Client: The target is nitrate reductase from Alphaproteobacteria.

Target sequence: MFNKKKPNVENIRNLKIIISEKYNIPENSILSIAELACHEPNCPPIETIITERNENGKVRNWRIAKPINDIQETDINNLNNSENHNH

Starting minibinder: MSEEELEKYFYKLAKEFFEGGLRVDRKKGEKAIKYYQKAMQAEDPKEFMKYAKKFIEAVEEIAREQS

Predicted complex (target, then binder):
Amino acid sequence: MFNKKKPNVENIRNLKIIISEKYNIPENSILSIAELACHEPNCPPIETIITERNENGKVRNWRIAKPINDIQETDINNLNNSENHNH
Amino acid sequence: MSEEELEKYFYKLAKEFFEGGLRVDRKKGEKAIKYYQKAMQAEDPKEFMKYAKKFIEAVEEIAREQS
Repeated sequence: MFNKKKPNVENIRNLKIIISEKYNIPENSILSIAELACHEPNCPPIETIITERNENGKVRNWRIAKPINDIQETDINNLNNSENHNH
Repeated sequence: MSEEELEKYFYKLAKEFFEGGLRVDRKKGEKAIKYYQKAMQAEDPKEFMKYAKKFIEAVEEIAREQS
């Protein structure tokens, strides 16, 4: 499988660490991070989706209207504000 | 494919999809993410198998279109 975004793999790993520490996510929870691209003018060009599945099978998700490489600490601090984001 | 084999394949594709650093079309990506979340929330094996199959199909469609 060819992958054009190899540098993003390290950033994904770092983001998972930061999110886990900030929100006290247990080691047995699963964090998943993906970038979604939109080619339409009325949506964010790139949006990052973060999904957590905890040990009990409960799933939460967050959306950040930025590419992974542009995510800042302040974006991580405000994840709960983005949890129920609807446009 | 057996239930055990499908479950292992589901997690393998999920790892590749989320940890591969892929940038995915929003509509197709949201479809895959929706089925992933439903599979992860499944309360019984039949529900899991249903959404795991849908997730796999969605991810494979994305891979075909990006190659």

Consultant: All structures and binding outcomes here are computed predictions, presumably reasonable but not measured.

Client: Tell me whether the binder edit Phe18→Met affects binding.

Consultant: It seems to: predicted binding weakens. Phe18, in the binder's first helix, rests on target strand residues Ser32, Ile33 and Ala34. The variant cannot be placed reliably, perhaps because flexible methionine covers that surface less well than a flat ring.

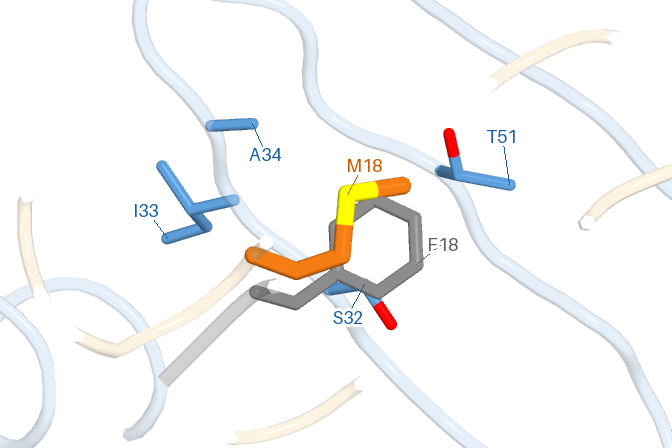
Phe18→Met beside target Ser32, Ile33 and Ala34, with the old side chain gray, the new one orange and target residues blue. These views use one predicted model apiece and draw its polar contacts as dashes; only those that persist from model to model count as bonds in the text.

Client: If we make Tyr36→Phe, do we lose affinity?

Consultant: Yes, predicted affinity falls. Tyr36, in the binder's second helix, lies against target Ser32 and hydrogen-bonds to it. Phenylalanine lacks only the hydroxyl, so that bond probably matters, though the new pose is uncertain.

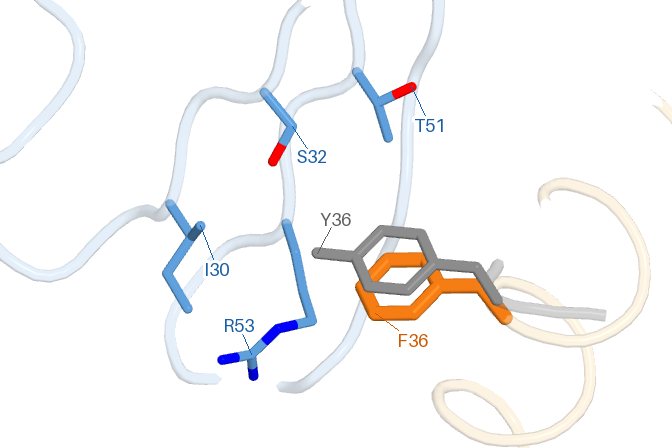
Tyr36→Phe beside target Ile30, Ser32, Thr51 and Arg53.

Client: Does the Tyr36→Thr variant lose affinity?

Consultant: Yes, a loss is predicted, with no dependable pose. Threonine has a hydroxyl, but is probably too short to reach target Ser32 as tyrosine does.

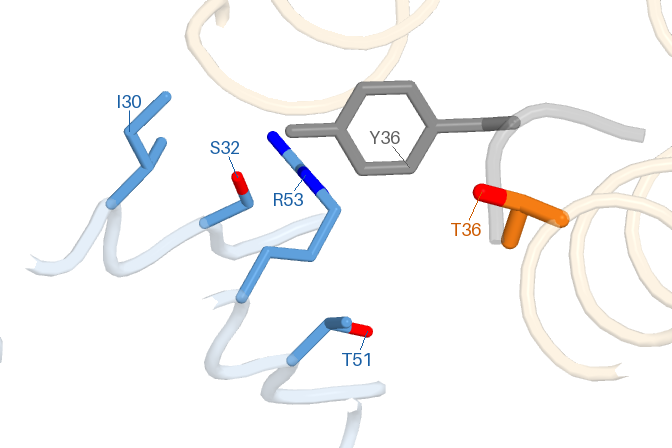
Tyr36→Thr beside target Ser32 and Thr51.

Client: Is binding impaired by Gly21→Ser + Val24→Lys + Tyr36→Gln?

Consultant: Yes, severely in the prediction. In the binder's loop, Gly21 grazes target Asn8, Val9 and Ile12, while Val24 pairs its backbone with target Glu35 and Ala37. The edits may disturb this loop and tyrosine's contact, but without a trustworthy structure none can be singled out.

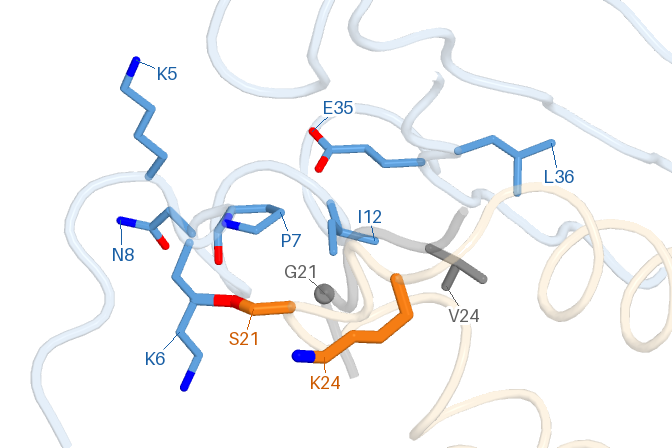
Val24→Lys and Gly21→Ser near target Asn8, Ile12, Glu35 and Leu36.

Client: Could you check whether Lys15→Asp + Phe18→Met + Ile33→Phe gives the target a stronger partner?

Consultant: It gives a weaker predicted partner, of uncertain placement. Binder Lys15 has no lasting contact, while Ile33 nestles against target Leu36 and Ile49. Phenylalanine might crowd that spot, but Phe18→Met is already unfavorable alone.

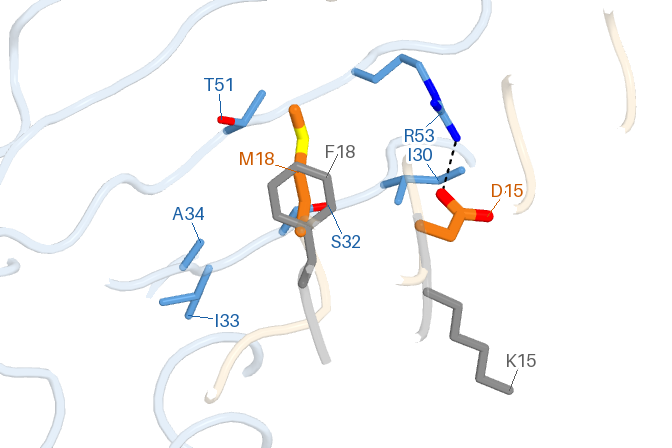
Phe18→Met and Lys15→Asp with target Ser32, Ile33 and Ala34.

Client: Tell me whether Glu16→Leu + Val24→Phe + Gln37→Tyr affects binding.

Consultant: It seems to: modelled binding weakens. Binder Glu16 only brushes target Met1, Val24 pairs with the target's strand, and Gln37 hydrogen-bonds to target Thr51 and touches Val59. Bulky rings may fit poorly, though no clear pose emerges. The starting design remains the current lead.

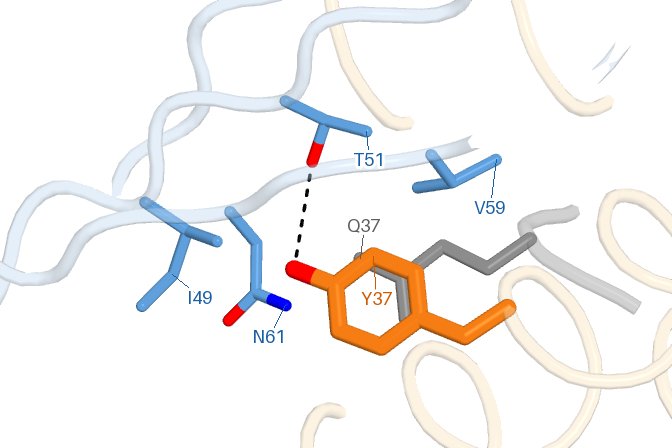
Gln37→Tyr beside target Thr51 and Val59.

Client: If we make Leu22→Pro, do we lose affinity?

Consultant: No, we are predicted to gain it. This loop leucine hardly reaches target Glu35, whereas proline sits against target Phe2. Binder Met40 also picks up target Ile30. Proline restricts the backbone and may hold the loop in a useful shape. This becomes the current lead.

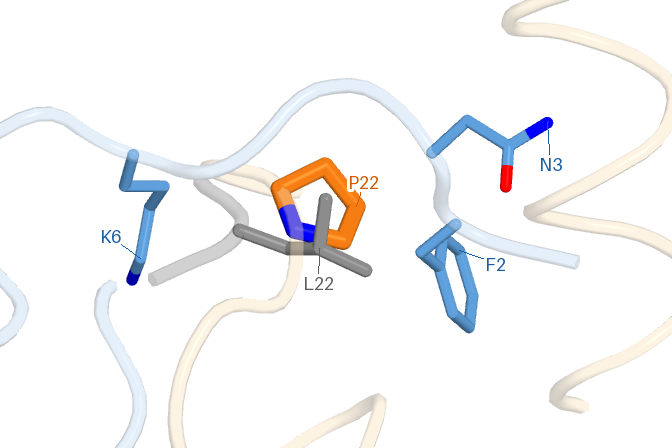
Leu22→Pro near target Phe2, Asn3 and Lys6.

Client: Does the Leu13→Ala variant lose affinity?

Consultant: Yes, computed affinity drops. Leu13, in the binder's first helix, contacts target Met1, which alanine seems too short to reach. Binder Tyr36 and Met40 also lose packing against target Ser32 and Ile30, respectively. New contacts with target Ala34 and Lys5 apparently do not compensate.

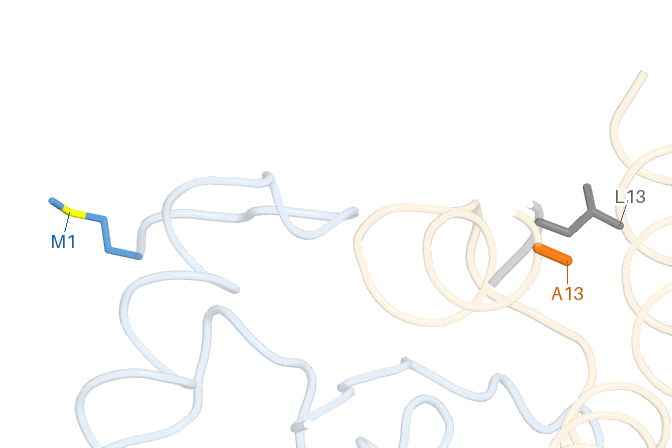
Leu13→Ala beside target Met1.

Client: Is binding impaired by Met40→Ile?

Consultant: Yes, it is predicted to be. This second-helix position keeps its packing and backbone hydrogen bond with target Arg53, but trades target Ile30 for Val59, and binder Gln37 loses packing against target Thr51. A long, unbranched side chain may fit better here.

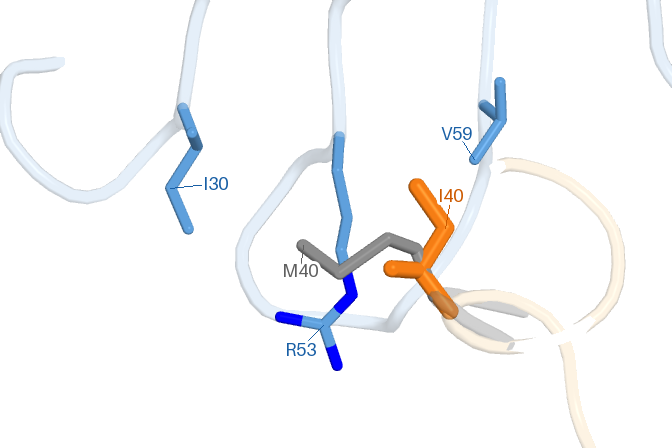
Met40→Ile among target Ile30, Arg53 and Val59.

Client: Could you check whether Gly20→Thr + Arg26→Lys + Gln41→Glu makes a stronger partner than the current lead?

Consultant: Yes, a stronger one is predicted. Binder Gly20 only skims target Lys4 and Lys6, whereas threonine offers a side chain to target Phe2 and Lys4. Binder Glu16 gains packing against target Met1 and Phe2 and bonds to the latter's backbone, though Met40 loses target Ile30.

Like arginine, binder Lys26 lies along target Leu36 and Cys38, pairs backbones with Ala37 and forms a salt bridge with Glu47. Binder position 41 still touches target Val59. A better grip on the target's N-terminus may explain the gain, but no edit is isolated. All three carry forward.

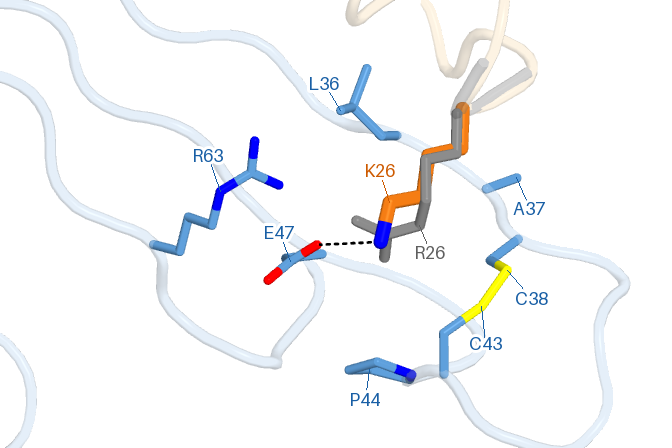
Arg26→Lys beside target Leu36, Cys38 and Glu47.

Client: Tell me whether Glu16→Gly + Lys26→Gly + Ile33→Leu affects binding.

Consultant: It seems to: predicted binding weakens sharply, leaving no credible pose. The glycines remove side chains that meet the target's N-terminus and Glu47, and may loosen the binder's helices. Leucine reshapes a residue touching target Ala34, Leu36 and Ile49. Any of these could contribute.

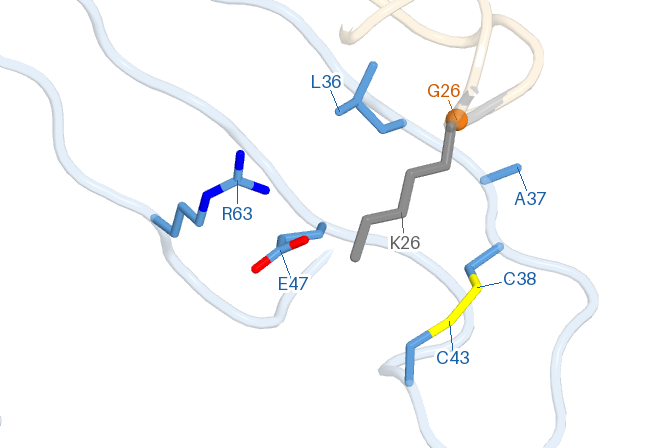
Lys26→Gly laid onto the earlier pose, near target Leu36, Cys38 and Glu47.

Client: If we make Pro22→Leu, do we lose affinity?

Consultant: Yes, expected affinity falls steeply. Leucine still touches target Phe2 and even adds a backbone hydrogen bond with target Glu35. However, binder Glu16 loses its packing against target Met1 and its bonds to the Met1 and Phe2 backbone. Proline's value may therefore lie in positioning its surroundings.

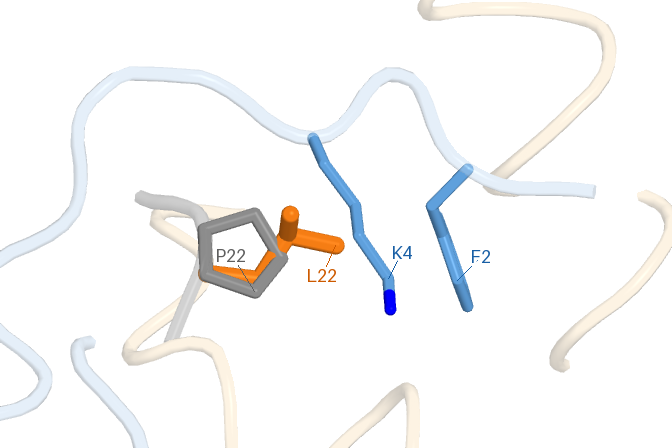
Pro22→Leu beside target Phe2 and Lys4.

Client: Does the Glu30→Asp + Gln37→Met + Ala52→Gly variant lose affinity?

Consultant: No, it gains predicted affinity. In the binder's second helix, Asp30 keeps the salt bridge to target Arg63 while no longer sitting close to negative target Glu47, which may ease repulsion. Met37 gives up target Thr51 and stretches across Val59, Arg60 and Asn61. Binder Ile33 loses target Ala34, and position 52, in the third helix, makes no steady contact either way. The credit cannot be divided, and all three edits join the current lead.

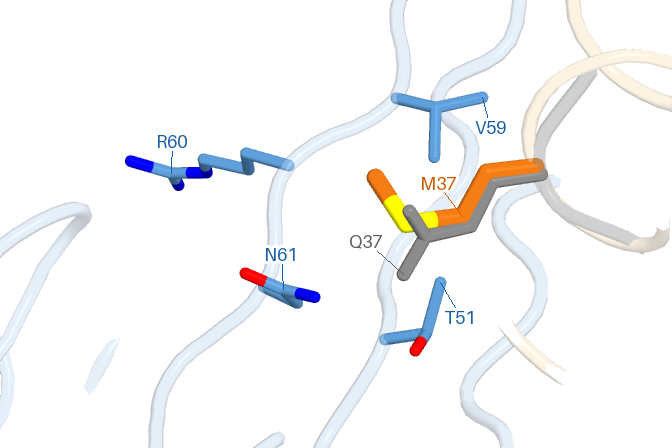
Gln37→Met beside target Thr51, Val59, Arg60 and Asn61.

Client: Is binding impaired by Val24→Met?

Consultant: Yes, greatly, by prediction. Methionine keeps the backbone pairing and adds contact with target Leu36, while binder Pro22 gains a backbone bond with target Glu35. But binder Phe18 loses target Ile33 and Ala34, and Gly21 loses its bond to target Asn8. The longer side chain may shift the binder off more valuable contacts.

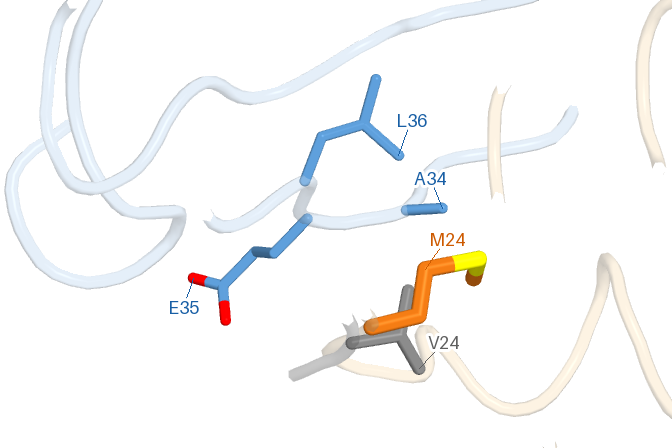
Val24→Met beside target Ala34, Glu35 and Leu36.

Client: Could you check whether Glu19→Lys + Arg23→Phe + Asp30→Glu gives a stronger partner?

Consultant: It gives a far weaker predicted one, with no reliable placement. Binder Arg23 forms a salt bridge with target Glu35 and leans on Ala37 and Ile46; phenylalanine cannot supply that charge. Binder Lys19 could repel nearby target Lys16, and Glu30 could again approach target Glu47. Their separate effects are unknown.

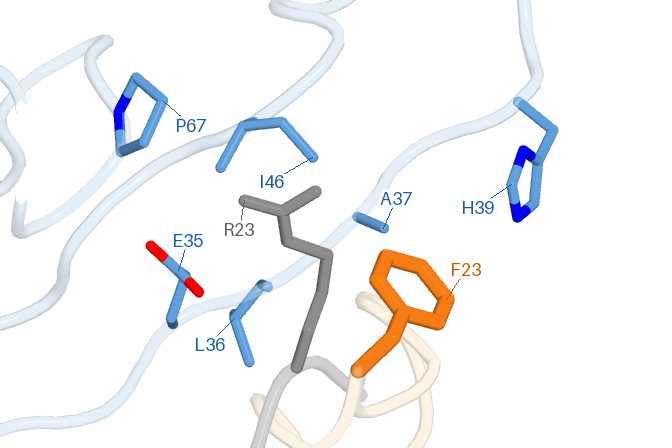
Arg23→Phe laid onto the earlier pose, near target Glu35, Ala37 and Ile46.

Client: Tell me whether Met37→Gly affects binding.

Consultant: It doesn't appear to: predicted binding is about the same. Glycine gives up the packing along target Val59 to Asn61, merely grazing Val59 and Asn86. Binder Ile33 regains target Ala34 and Glu41 reaches target Lys58, which may compensate. This step leaves the current lead unchanged.

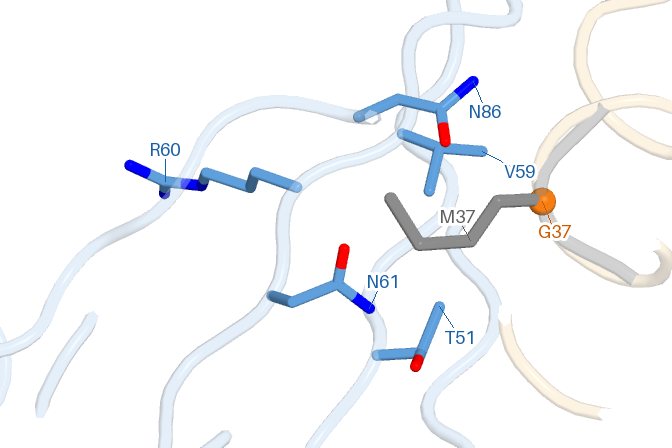
Met37→Gly near target Val59, Arg60, Asn61 and Asn86.

Client: Which design is best overall?

Consultant: The one carrying Gly20→Thr + Leu22→Pro + Arg26→Lys + Glu30→Asp + Gln37→Met + Gln41→Glu + Ala52→Gly. It is predicted to bind far better than the start, with a confidently modelled interface.

Its sequence: MSEEELEKYFYKLAKEFFETGPRVDKKKGDKAIKYYMKAMEAEDPKEFMKYGKKFIEAVEEIAREQS

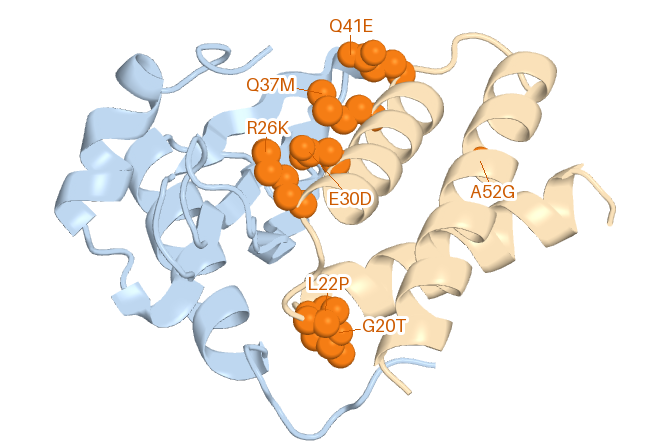
The final complex, with the target pale blue, the binder pale orange and changed side chains as orange spheres.

Client: What does this target want from a binder?

Consultant: The predictions favor a close fit along the target strand from Ser32 to Ala37. On the binder, that means an aromatic ring at 18, tyrosine's ring and hydroxyl at 36, and compact valine at 24, where the backbones pair. They also favor Pro22 and Leu13 against the target's N-terminus, and unbranched Met40 against target Arg53.

The best design matches binder Arg23, Lys26, Lys27 and Asp30 with target Glu35, Glu47, Glu40 and Arg63, respectively, and sets hydrophobic Ile33 against target Leu36 and Ile49, though none of these is edited alone. Binder position 37 tolerates losing its side chain.

The predictions argue against shortening binder Leu13, removing Tyr36's hydroxyl, lengthening Val24 or returning Pro22 to leucine. An added contact can accompany weaker predicted binding when established ones are lost.